# Fitting a nanobody to a helix and strand of a minor capsid protein

The site on this minor capsid protein from Heliobacteriaceae posed a mixed chemical problem. Nonpolar side chains on a helix and a strand lay among amides, charged groups and exposed backbone, so a binder had to cover the greasy surface without depriving polar groups of partners. All structures and binding effects described here were predicted by a model, and none was measured.

Target sequence: MKVMDLIQYLCNRVEAVYFANRFPPTGPDDCVVVTIFGGGPPDRNIRRPSFQVMVRSKHPAQAEQKAGEFLDMLHQKRGFQIGSEQVILCNAQNSAPLYAGTDENGRSFYSVNFSILLEVD

Starting nanobody: EVQLVESGGGVVQPGGSLRLSCAASGFDLDDSLSYWYRQAAGIERELIASIILGVPSPYVDSVKGRFTISRDNSENTMYLQMNSLRAEDTGLYYCAAWSDDDDTDDYYWGQGTLVTVSS

In silico complex, binder last:
Amino acid sequence: MKVMDLIQYLCNRVEAVYFANRFPPTGPDDCVVVTIFGGGPPDRNIRRPSFQVMVRSKHPAQAEQKAGEFLDMLHQKRGFQIGSEQVILCNAQNSAPLYAGTDENGRSFYSVNFSILLEVD
Amino acid sequence: EVQLVESGGGVVQPGGSLRLSCAASGFDLDDSLSYWYRQAAGIERELIASIILGVPSPYVDSVKGRFTISRDNSENTMYLQMNSLRAEDTGLYYCAAWSDDDDTDDYYWGQGTLVTVSS
């Protein structure tokens, strides 16, 4: 699963400014970063990646609310494609967005984390 | 080698229009995260628009309704159409991109194109 294909799926469904892997120094106060992690072990043609959406905003309630949009959209979602790969199931790892602190400019962070079951050829 | 080259900047009167271009080489824009930034004198570089695999994301409020980001995949070029230009739009305009297909996990920048809005 490529982060670009994941962001393409997300940006069509949740309005935000998207970046991959890290917040750039020049990024706006309100944006999101998408990161893919290794997740669980492979099983023949099945892959188990995990990914995070980290939401930043200068208003904590807005960061939490935006993170909740990702949670609501993706939790227990079945039968969709990311790029050419078939997602069997996507589950949120937590029941609510996780508060992830503030930066030196007072911007608040909330994360949502997902586990994916992929069928690969 | 990855390169981004902006063009189309110039001097224009208030209320005028300009179309900026960002030509990419060394990667495909249709498989990238792409952005327009601007920098006025004495101010930090500001993101004003982004396009992700052909999907525009939210514009910054100061340009919403006046600026339009677009892309031509056949020419590997991104555009910024700027209408109803104002003096506060004066600045250096940069394109930036990120792609999975390069050897680095970093954002690439053009050299910038100058836009001057003055009567």

Numbering ran sequentially along each chain and followed no antibody convention. At the start, all three binding loops of the nanobody (CDR1, CDR2 and CDR3) converged on M4 of the target helix. Other binder residues followed the target strand from V17 to A20, and the framework met target T26 and P28. Each trial made one or two replacements in the working design, the best nanobody so far, and was compared with it.

1. W98L replaced a CDR3 tryptophan that lay against target V3, M4 and A20. Computed binding went down, and the tryptophan was kept. The model could not place the variant reliably, but leucine was plausibly too small to bridge helix and strand as the indole ring had.

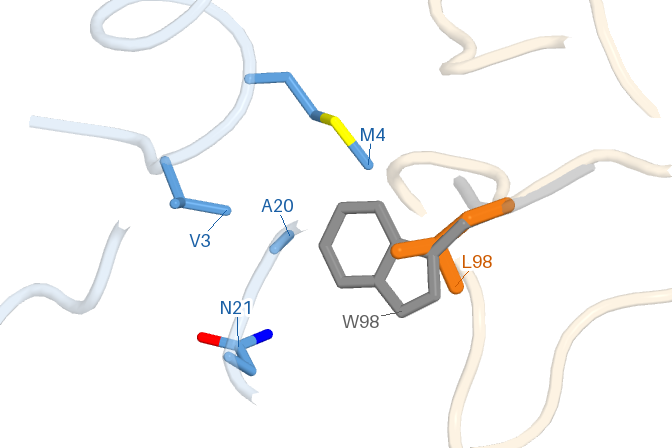
W98L is shown with target V3, M4, A20 and N21, with the old side chain in gray, the new one in orange and target residues in blue. Here and below, any dashes link polar atoms that lie close in one sampled model; some don't hold up in repeat predictions, and the text doesn't count them.

2. L53I and P58D altered CDR2, where the leucine had touched target M4 and Q8, and the proline E15 and A16. The pair was predicted to be damaging and was dropped. I53 made a backbone hydrogen bond to target Q8, while D58 sat near target E15. Repulsion between the carboxylates was a likely cause, although neither replacement was tested alone.

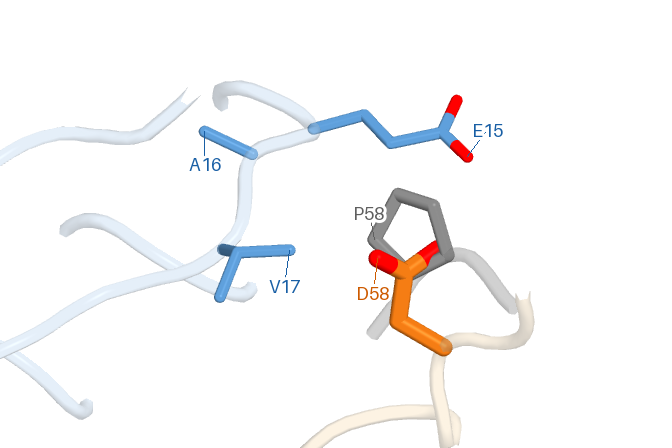
P58D is shown beside target E15, A16 and V17.

3. W98V put valine in place of the ring that contacted target V3, M4 and A20. The predicted effect was strongly negative, and the working design stood. No dependable binding geometry emerged. Valine, shorter even than leucine, probably left still more of this nonpolar patch uncovered.

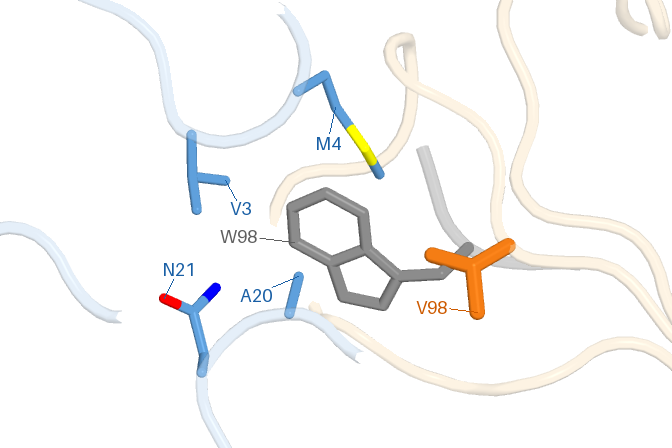
W98V is shown with target V3, M4, A20 and N21.

4. P58A removed the proline ring resting on target E15 and A16. It was predicted to be tolerated, but brought no gain and was not adopted. A58 met target V17, binder S57 reached C11, and binder K64 formed a salt bridge with E15, while binder D105 lost its packing against N21. These shifts may have offset one another.

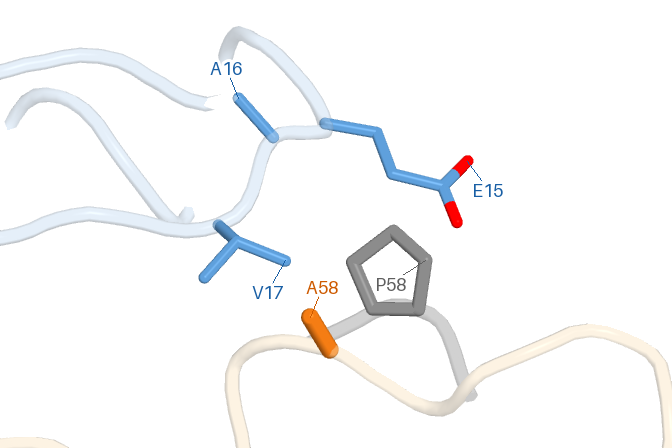
P58A appears beside target E15, A16 and V17.

5. Y35W and D105G came together. In CDR1, Y35 had hydrogen-bonded to the backbone of target Y18 and leaned on F19; in CDR3, D105 had touched and hydrogen-bonded to target N21. By the model, the variant was less likely to bind, and it was discarded. Its placement was uncertain. Losing either the hydroxyl or the carboxylate, or adding a bulkier ring, could have been responsible.

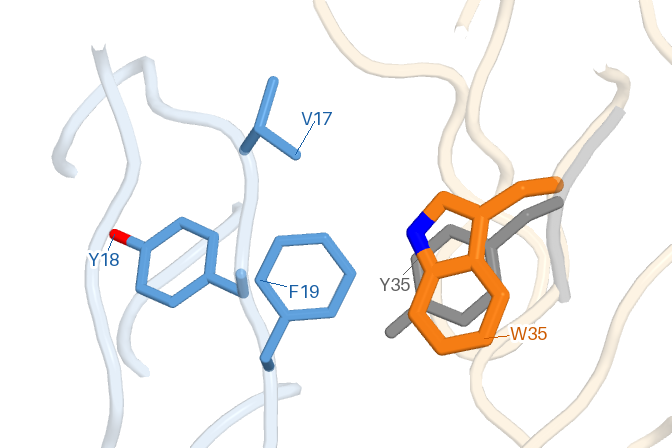
Y35W is shown with target V17, Y18 and F19.

6. L33I changed a CDR1 leucine touching target M4, I7, F19 and A20, while P58A removed the proline beside E15 and A16. Computed binding stayed about level, and neither was retained. I33 contacted only target M4, and binder Y107 lost its hydrogen bond to the A20 backbone. Binder A58, S57 and K64 again engaged target V17, C11 and E15, respectively, perhaps compensating.

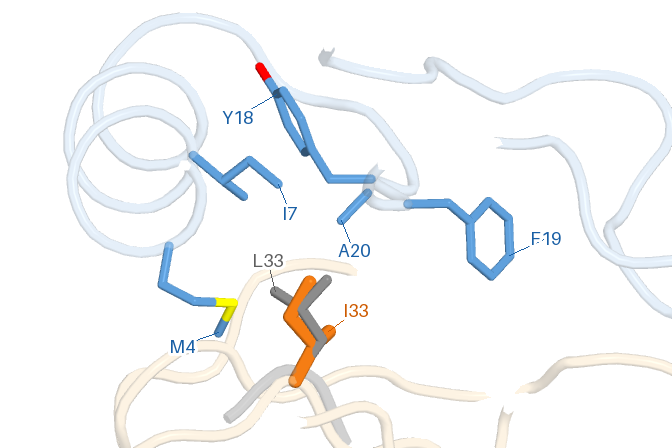
L33I is shown among target M4, I7, Y18, F19 and A20.

7. L33I and W98L altered two residues that shared target M4 and A20, with L33 also reaching I7 and F19, and W98 reaching V3. The combination was expected to hurt severely and was set aside. New contacts could not be assigned with confidence. The drop exceeded that for W98L alone, suggesting that reshaping position 33 was costly once the large ring nearby had gone.

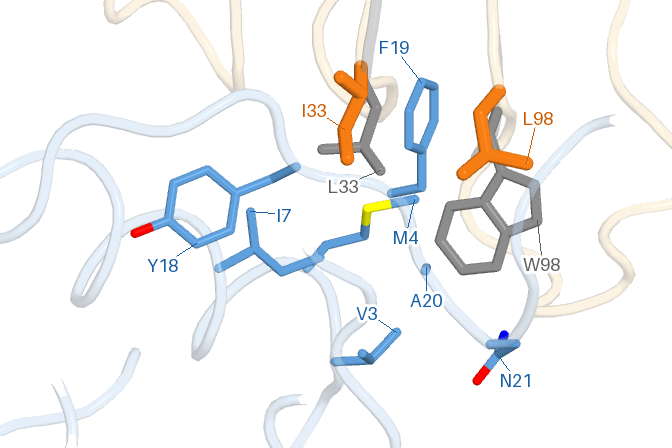
L33I and W98L are shown with target V3, M4, I7, Y18, F19, A20 and N21.

8. L53D and P58L replaced the leucine against target M4 and Q8 and the proline against E15 and A16. The predicted effect was roughly neutral, leaving the working design unchanged. D53 formed a backbone hydrogen bond to target Q8, L58 touched E15 and V17, and binder I52 lost contact with I7 and Y18. A nonpolar side chain at 53 appeared dispensable, at least in this pairing.

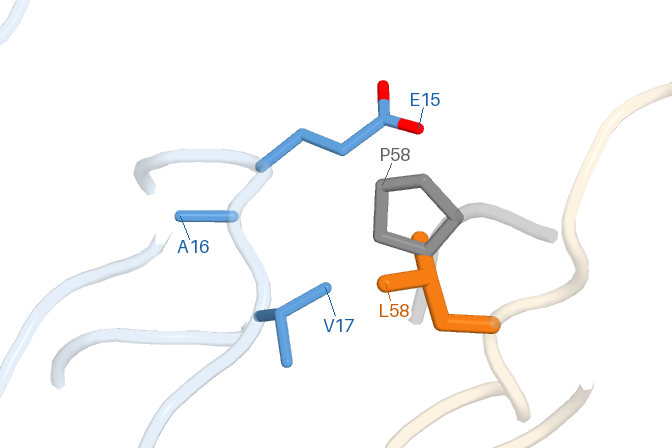
P58L appears with target E15, A16 and V17.

9. D100S exchanged a CDR3 aspartate lying on target M4 for a smaller, uncharged residue. Computed binding hardly moved, so the aspartate stayed. Serine only grazed M4, which implied that neither the charge nor that close contact was essential.

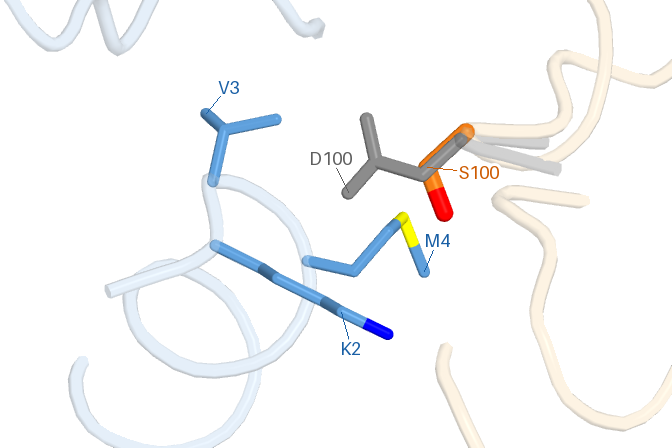
D100S is shown beside target K2, V3 and M4.

10. Y35M replaced the tyrosine that bonded to the backbone of target Y18 and rested against F19. It was predicted to be damaging and was not kept. The model gave no trustworthy arrangement for the complex. Methionine, like tryptophan, lacks the phenolic hydroxyl, so both results were consistent with a need for that hydrogen bond to the strand.

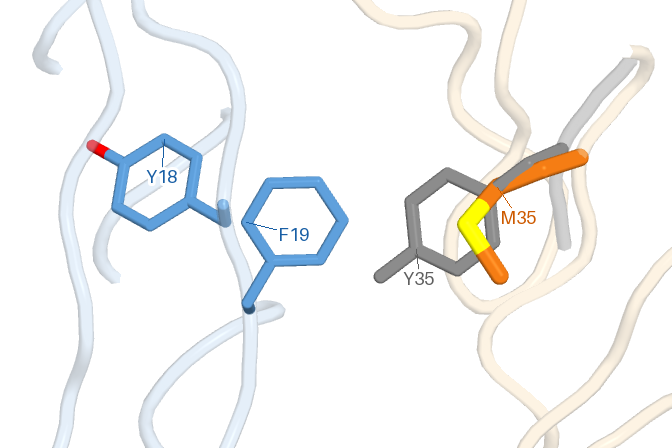
Y35M is shown with target Y18 and F19.

11. D31G removed a CDR1 side chain that only brushed target K2 and M4. By the model, the variant was about as likely to bind as before, and it was not adopted. G31 remained in marginal contact with M4, and binder D105 no longer lay against target N21. The aspartate at 31 was probably too peripheral to matter much.

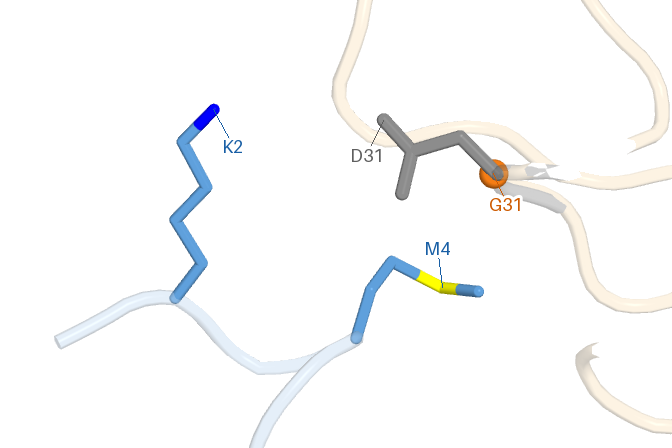
D31G appears beside target K2 and M4.

12. S32A and S57H changed two serines with only glancing contacts, the first to target M4 and the second to A16 and V17. The pair was predicted to be tolerated without benefit, and both serines stayed. A32 still skimmed M4, and H57 met target C11. Binder L33 lost target A20, and binder D105 lost both its hydrogen bond and its packing with N21, possibly cancelling any gain.

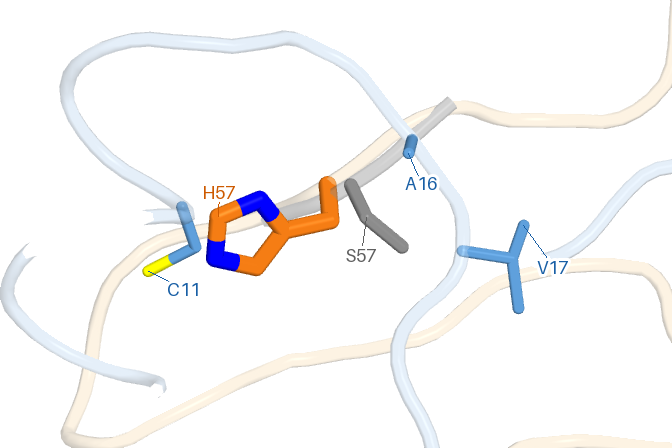
S57H is shown with target C11, A16 and V17.

13. L53G removed the side chain touching target M4 and Q8, and S99T changed a CDR3 residue with no persistent target contact. Computed binding went up sharply, and both replacements entered the working design. G53 scarcely reached target Q8, but binder I52 now lay against it. T99 made no stable contact, and binder Y107 lost its hydrogen bond to the backbone of target A20. Glycine may have let CDR2 settle against the helix, or threonine may have steadied CDR3; the trial could not separate the two.

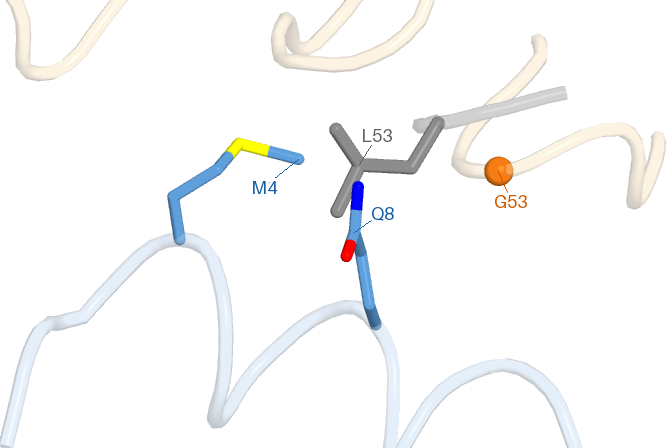
L53G is shown beside target M4 and Q8.

14. L33I was made alone in the new working design, where the leucine touched target M4, I7, F19 and A20. It was predicted to be advantageous and was carried forward. I33 retained only M4 and I7, so the contacts did not readily explain the gain. Since the earlier pairings containing L33I had brought no improvement, any better fit to the helix probably depended on the surrounding residues.

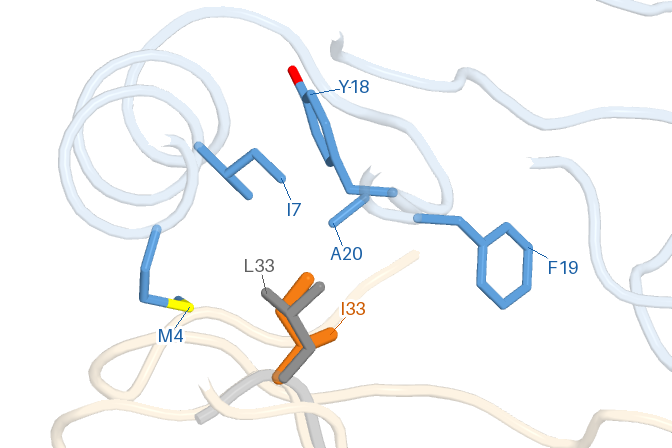
L33I appears among target M4, I7, Y18, F19 and A20.

15. D100V substituted a nonpolar residue for the aspartate against target M4. The predicted effect was strongly negative, and the aspartate was retained. Valine also touched M4, so contacts alone gave no explanation. Given the earlier tolerance of serine, this position may have needed a polar side chain, or the loop may have accommodated branching near its backbone poorly.

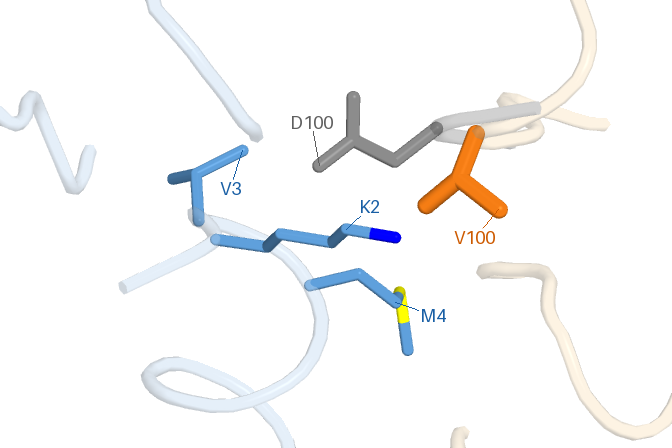
D100V is shown with target K2, V3 and M4.

16. W98L was revisited in the current working design, where the tryptophan still spanned target V3, M4 and A20. Computed binding fell steeply, and the replacement was rejected. Leucine held M4 and A20 but missed V3. Binder D30 also lost a backbone hydrogen bond to target Q8, and binder I52 parted from Y18, suggesting that the large ring helped seat the other loops.

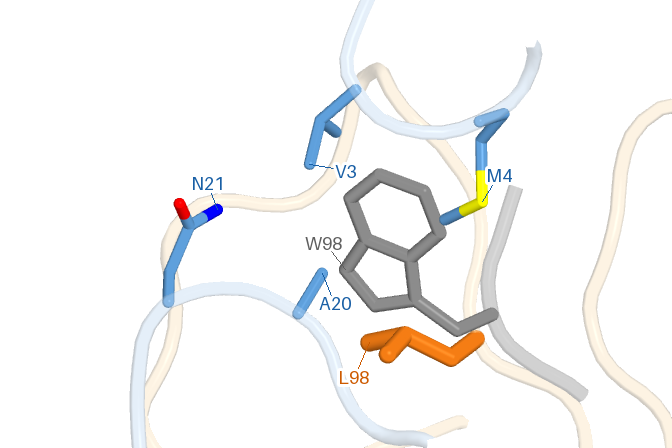
W98L appears beside target V3, M4, A20 and N21.

17. D30N and D100V neutralized two aspartates, the first making a backbone hydrogen bond to target Q8 and the second touching M4. Together they were expected to hurt greatly, and neither was kept. N30 had no lasting target contact, and V100 only brushed M4. Because D100V alone had carried a large predicted penalty, the effect of D30N remained unresolved.

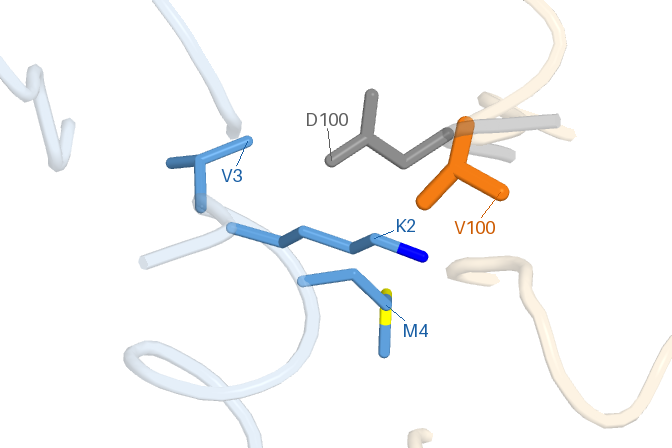
D100V appears beside target K2, V3 and M4.

The best design overall was that of trial 14, carrying L33I, L53G and S99T. By the model, it was far more likely to bind than the starting nanobody, and its interface was predicted with confidence.

Final nanobody: EVQLVESGGGVVQPGGSLRLSCAASGFDLDDSISYWYRQAAGIERELIASIIGGVPSPYVDSVKGRFTISRDNSENTMYLQMNSLRAEDTGLYYCAAWTDDDDTDDYYWGQGTLVTVSS

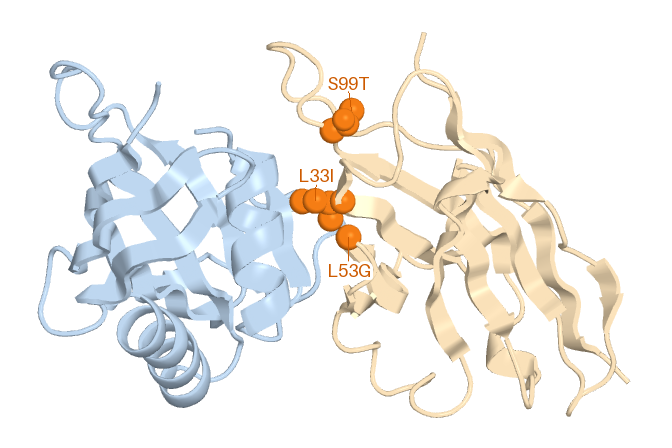
The final complex is shown with the target in pale blue, the binder in pale orange and the side chains that differ from the start as orange spheres.

The predictions favored a binder with two aromatic anchors: tryptophan at 98 across target V3, M4 and A20, and tyrosine at 35 bonding to the backbone of target Y18 while covering F19. Binder isoleucines at 33 and 52 supplied nonpolar cover for the helix, although I33 was preferred only alongside glycine at 53 and threonine at 99, a pair whose contributions were never separated. Binder Y37, R45 and W109 against target T26, L47 against V17 and P28, V55 against C11, Y107 against F19, and D105 against N21 and R22 extended the interface, but were not tested individually. Binder position 58 accepted alanine and, in one pairing, leucine, while position 100 suited a small polar residue. The predictions argued against smaller aliphatic residues at 98, loss of the tyrosine at 35, valine at 100 and, less certainly, an acidic residue at 58 beside target E15.